The target is a Roadblock/LAMTOR2 domain-containing protein from Archaea.

Target sequence: MNDQAVQMLEKILDINENIYGVALIDGKGKVLAQTGNWDIRKDAPGVLATWNANQGSVSILGIRYIVVENIPERLIATNPTGKGHVIALTAGPAKLVVYINPAIGPTQVLNDVYMSALRLAKVL

Starting minibinder: NNDDDVEDFLRKLRIYNRILDAAIRLIQRIMEGDDDDDDDDDDYALVFIIVALLELIRRRLLRR

Predicted complex (target, then binder):
């Protein structure tokens, strides 16, 4: 993925202050782009495995998230002790994964994440 | 008509999203605010029940 994709992901952080990190993952678990503050390259295959196998939890950077929703269009997971939430959405052939401020309900960022996924889908 | 169906689905989706956020808040309170001195197994059992109920609500409200 080129510098354009990285710039688009960094802009997501500017759009919504409650989004702390963003990654774009292909269908095989390879990170195509990510914001510089959230490097999930080691954990990205596990995110897809959890989503595809409908597993109950996923670990990202040492934080365990319990999956509260898993449908083909989106995955929503939360760390039950207040270390954050994760939402993943389909973005064309890729998956957009975001790390979210634990102090808010994770669906509060959904409009911004959906719009970002649509913009990304147009260039993938 | 199609516009009414879309608006009805979006209304139900907003309701479901509010329930999902509330369930997450409840999970957090179970794990932090009602600490028993025993192990975490009882707390995780409650959490998985909440997740199962949330899935049932989603299926009934949104028809998946």
């Amino acid at each position: 993925m080129n510098d354009q994709a990285v710039q688009m992901l960094e802009k997501i952080l500017d759009i919504n202050e409650n989004i702390y990190g963003v990654a774009l993952i292909d269908g095989k678990g390879k990170v195509l782009a990510q914001t510089g503050n959230w490097d999930i390259r080691k954990d990205a295959p596990g995110v897809l495995a959890t989503w595809n196998a409908n597993q109950g939890s996923v670990s990202i950077l040492g934080i365990r998230y319990i999956v509260v929703e898993n449908i083909p269009e989106r995955l929503i997971a939360t760390n039950p002790t207040g270390k954050g939430h994760v939402i993943a959405l389909t973005a064309g052939p890729a998956k957009l994964v975001v790390y979210i401020n634990p102090a808010i309900g994770p669906t509060q960022v959904l409009n911004d994440v959906y719009m970002s996924a649509l913009r990304l889908a147009k260039v993938l | 008509n199609n516009d009414d169906d879309v608006e009805d689905f979006l209304r139900k989706l907003r309701i479901y999203n509010r329930i999902l956020d509330a369930a997450i808040r409840l999970i957090q309170r179970i794990m932090e605010g009602d600490d028993d001195d025993d192990d975490d197994d009882d707390d995780y059992a409650l959490v998985f029940i909440i997740v199962a109920l949330l899935e049932l609500i989603r299926r009934r409200l949104l028809r998946r």

All structures and binding effects described here were computed, and none was measured.

The first design, L20I+R58E, ranked lower than the starting binder, which remained the lead. On the binder's first helix, I20 kept leucine's packing against target E69, I76 and T107. On the second helix, R58 had rested against target E69 and I71, and its replacement put a negative charge near E69. Repulsion is a plausible cause, though the substitutions were not separated.

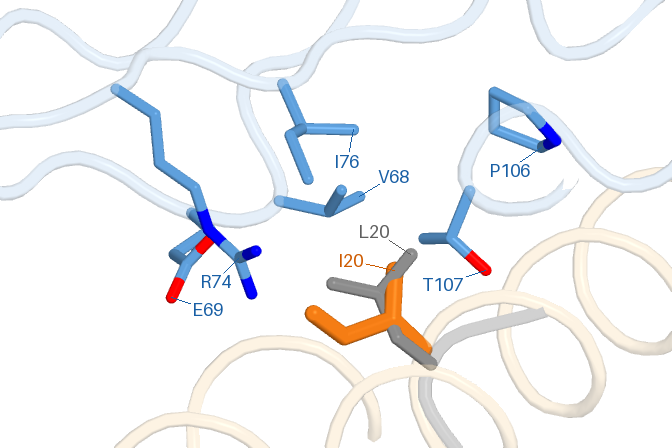
L20I beside target E69, I76 and T107, with the old side chain gray, the new one orange and target residues blue. Only one of the repeated predictions is pictured each time, with dashes for its possible hydrogen bonds; the text goes by what most predictions agree on, which may be fewer bonds.

L13Q+Q28I ranked higher and became the current lead. Both substitutions lie on the first helix. L13 had made no lasting contact, whereas Q13 brushed target R74. Q28 had only grazed the target around T78 to H85, while I28 settled against loop residues P80 and G82. A branched hydrocarbon may suit that loop better than an amide, but either change could have contributed.

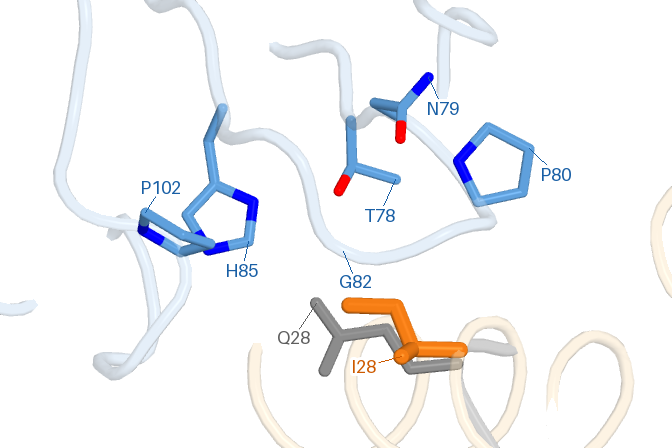
Q28I with target T78, N79, P80, G82 and H85.

With M31F+R64Q, the ranking stayed about level, and the lead was kept. Phenylalanine covered target P80 as methionine had. The binder's loop residue 64 lost its salt bridge to target E73, and I28 left target G82, while binder R58 gained a salt bridge to target E69. These shifts may have offset one another.

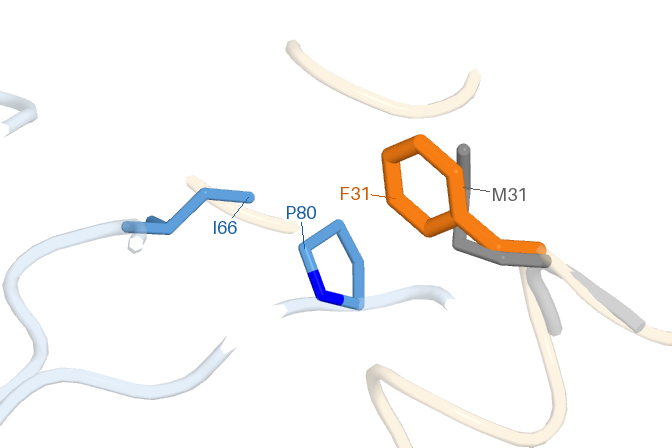
M31F with target I66 and P80.

L20Y+I28V ranked far lower, and the binder could no longer be placed reliably. In the lead, L20 lay against target E69 and I76, and I28 against P80 and G82. Tyrosine may be too bulky for the first site, or valine too short for the second.

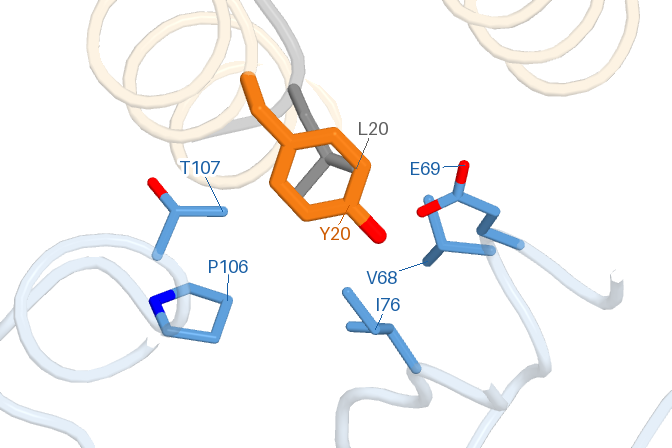
L20Y among target V68, E69, I76 and T107.

Q13E+Y16H+I27L+I28V also ranked far lower, despite a new salt bridge from E13 to target R74. H16 kept tyrosine's hydrogen bond to target E69 but lost its packing. L27 only skimmed target P80, where isoleucine had sat firmly, and V28 held P80 but not G82. Looser packing may have outweighed the added charge pair.

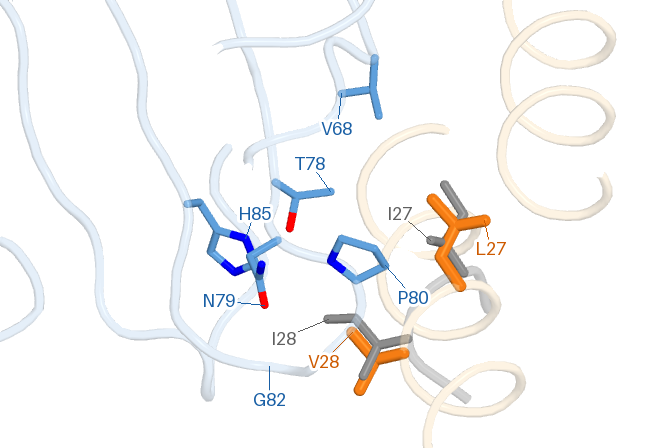
I28V and I27L near target T78, P80 and G82.

M31W+V51L ranked lower. The larger side chains kept their partners, target P80 for W31 and target V68 for L51 on the second helix. However, binder I27 came away from P80 and I28 from G82, suggesting that the extra bulk disturbed neighboring packing.

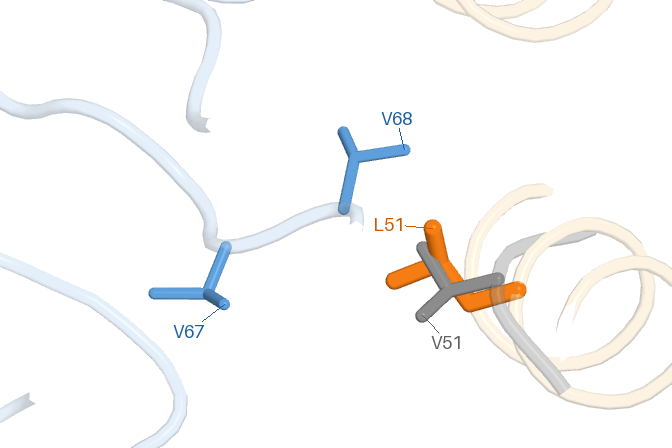
V51L beside target V67 and V68.

Q13F+L20E+I24V+I28A fell far below the lead and gave no dependable binding arrangement. It replaced the light contact of Q13 with target R74 and put an acid where L20 had met target E69 and I76. It also shortened I24, which had rested on target V68, T78 and P106, and I28 at the P80 loop. Charge repulsion and lost hydrophobic contact are both plausible causes.

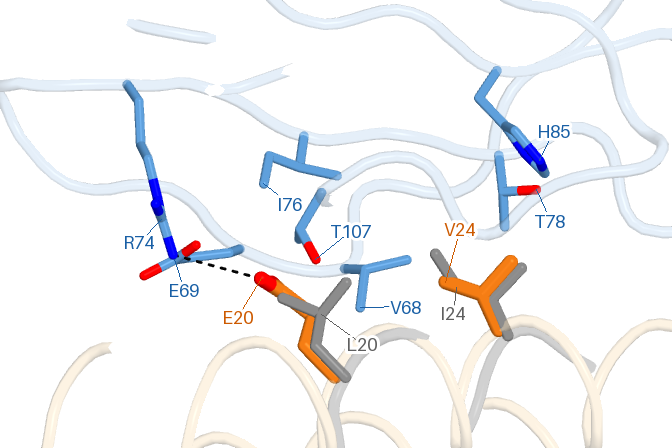
L20E and I24V with target V68, E69, I76 and T78.

D21S+I24L ranked far lower, with the binder's position left uncertain. D21, on the first helix, had packed against target G105 and T107 and hydrogen-bonded to T107, including its backbone, and to Q108. Serine is shorter and uncharged, so it may not sustain that network. Leucine's different branching may also fit poorly against target T78 and P106.

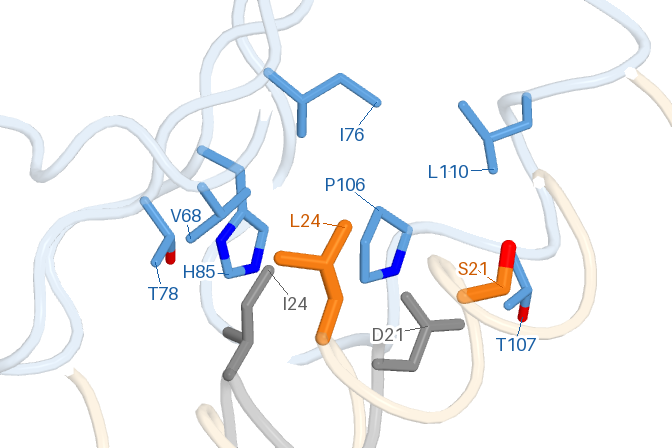
I24L and D21S near target T78, P106 and T107.

Y16F+L20I+M31Y+E55K ranked higher, and all four substitutions were carried into the new lead. F16 gave up the hydrogen bond to target E69 and made only light contact. I20 added target T107 to its packing on E69 and I76, Y31 stayed on target P80, and K55, like E55, had no stable partner.

Elsewhere, binder N17 gained a backbone hydrogen bond with target T107. Binder Y44 and V47 reached target P80, although I28 left it and R58 stopped packing on E69. No single substitution can take the credit, but the presence of L20I here points to R58E as the likelier liability in the first design.

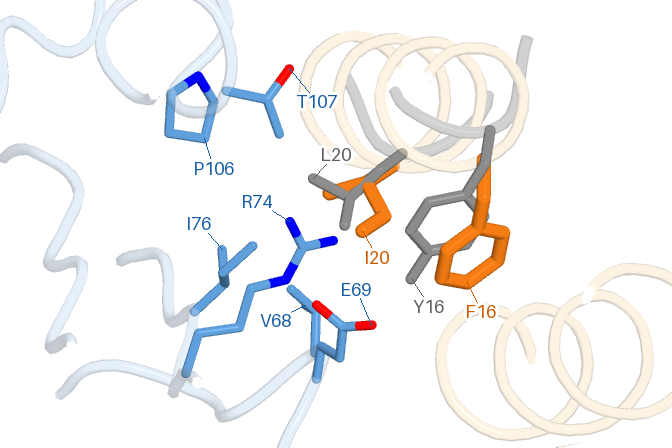
L20I and Y16F with target E69, R74, I76 and T107.

N17L+D21M+I27F+V47R ranked far lower than this lead and yielded no trustworthy complex. Hydrophobic residues replaced the side chains through which N17 and D21 had hydrogen-bonded to target R74 and T107. The design also enlarged I27 beside target P80 and put a charge where V47 had met target I66 and P80. Any of these could have disrupted the fit.

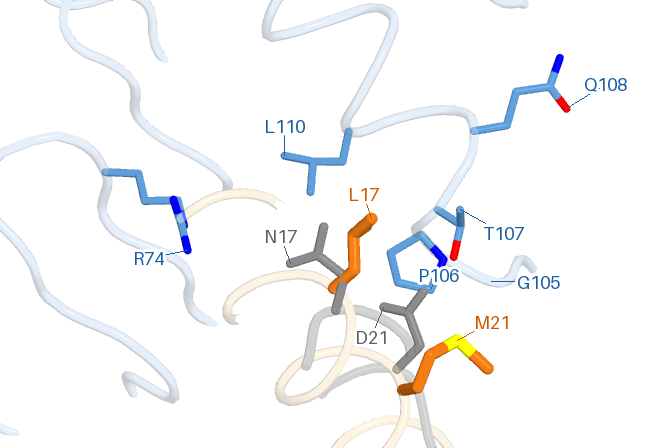
D21M and N17L near target R74, G105 and T107.

For N17T+L54A the ranking was again far lower, with no clear docking position. L54, on the second helix, had only brushed target V68, so suspicion falls on the loss of asparagine's reach to target R74 and T107. Still, L54 might also support the binder's own fold.

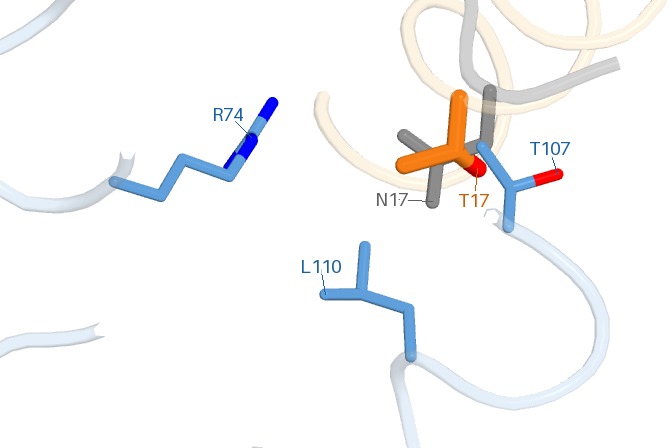
N17T with target R74, T107 and L110.

I24Y+F48L+L54Q+R58L ranked far lower and could not be positioned with confidence. A large ring replaced I24 against target T78 and P106, possibly crowding that site. The second helix gave up the ring of F48 on target I66, the nonpolar L54 near V68, and the salt bridge from R58 to E69.

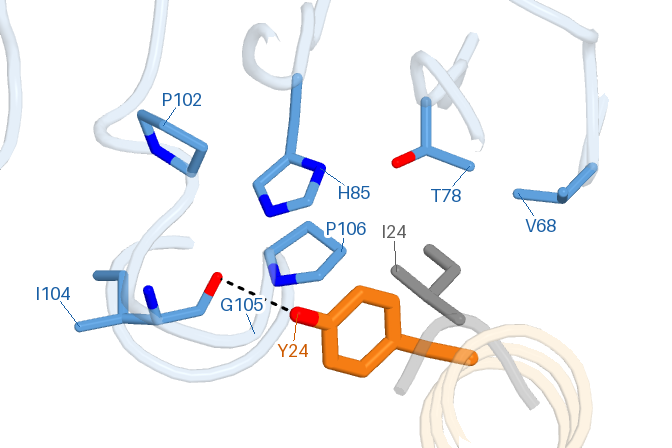
I24Y among target V68, T78, H85 and P106.

I20M+V47A ranked about the same as the lead and was not adopted. M20 kept target E69 and I76 and exchanged T107 for V68, while A47 made only slight contact with target I66 and P80. Binder F48 gained target G56, but N17 lost its backbone hydrogen bond with T107 and Y44 left I66. Both substituted positions seem to allow some variation among nonpolar residues.

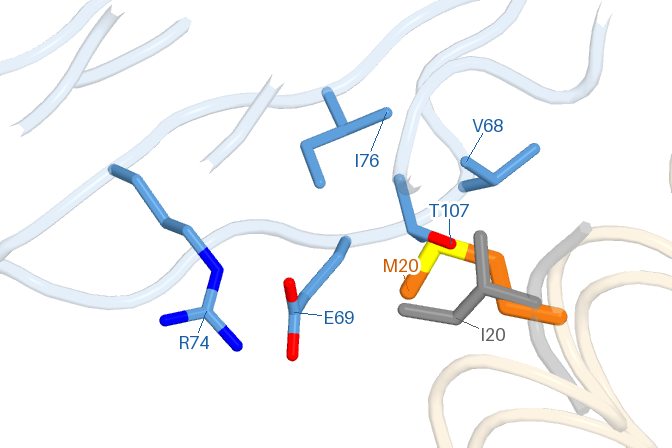
I20M with target V68, E69, I76 and T107.

Q13D+I24M+Y31M+Y44F ranked far lower. D13 lost the hydrogen bond that Q13 made to target R74 in the current lead, and F44 lost tyrosine's packing on target I66 and P80. M31 stayed on P80, but binder V47 and F48 slipped from P80 and I66, respectively. M24 spread onto target V68, I76 and A77, which apparently did not compensate for the loosened second helix.

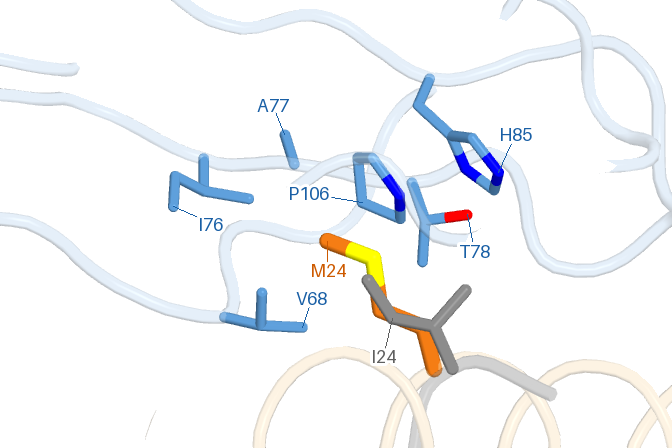
I24M with target V68, I76, A77, T78 and P106.

N17S+I20Y+Y44K+L54Y dropped far below the lead, leaving the binding mode unresolved. Serine shortened the side chain that had reached target R74, and lysine removed the ring lying on target I66 and P80. Tyrosines added bulk near target I76 and V68. The individual effects could not be told apart.

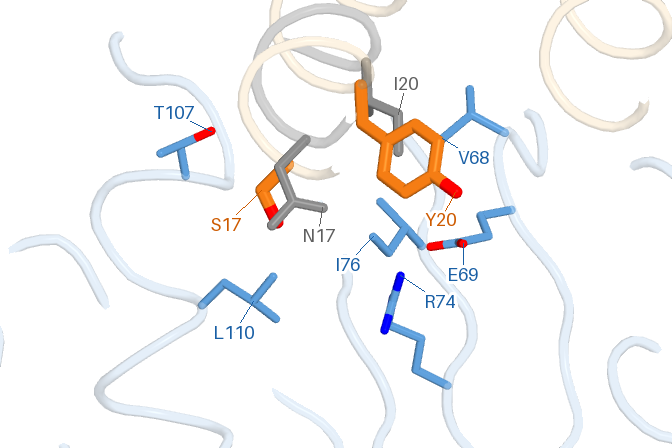
I20Y and N17S near target E69, R74, I76 and T107.

I20L+I24A+I28P+R58K ranked far lower, although much of the contact pattern survived. A24 still met target T78 and P106, P28 met G82, and K58 kept the salt bridge to E69 while losing I71. L20 traded target E69 and T107 for V68, and binder N17 lost its hydrogen bonds with R74 and T107. Alanine fills less space and proline tends to distort helices, so the first helix may have sat less well.

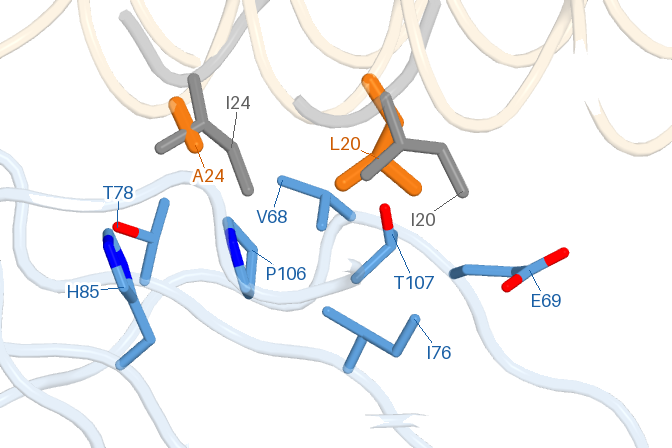
I20L and I24A with target V68, I76, T78 and P106.

The best design overall carried L13Q+Y16F+L20I+Q28I+M31Y+E55K. It ranked far higher than the start, and its interface was predicted with confidence.

Final sequence: NNDDDVEDFLRKQRIFNRIIDAAIRLIIRIYEGDDDDDDDDDDYALVFIIVALLKLIRRRLLRR

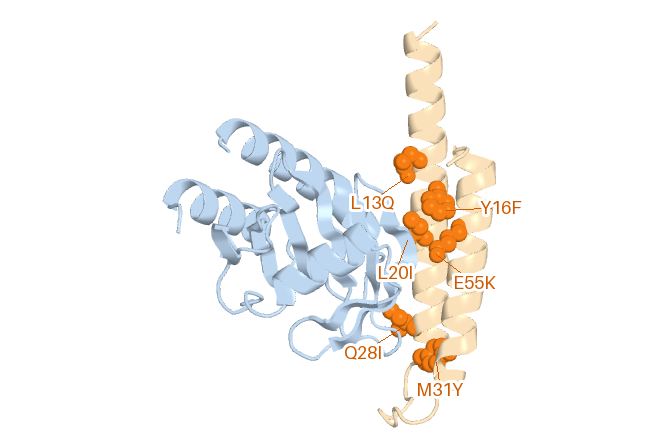
The final complex, with the target pale blue, the binder pale orange and side chains that differ from the start as orange spheres.

The predictions favored a first helix combining polar anchors with compact hydrophobic packing. Binder Q13 and N17 hydrogen-bonded to target R74, and N17 and D21 engaged T107. Between and beyond these, isoleucines at binder positions 20, 24, 27 and 28 covered target I76, T78, P106 and the P80 loop. Position 20 also accommodated leucine or methionine, and position 31 methionine, phenylalanine or tyrosine. On the second helix, the favored arrangement had binder Y44, V47 and F48 on target I66, V51 on V68, and a positive R58 facing E69.

The predictions argued against replacing binder N17, D21 or I24, placing tyrosine at 20, putting an acid at 20 or 58 near target E69, or substituting a smaller residue or proline at 28. Every design contained several substitutions, so these preferences are inferences from combinations.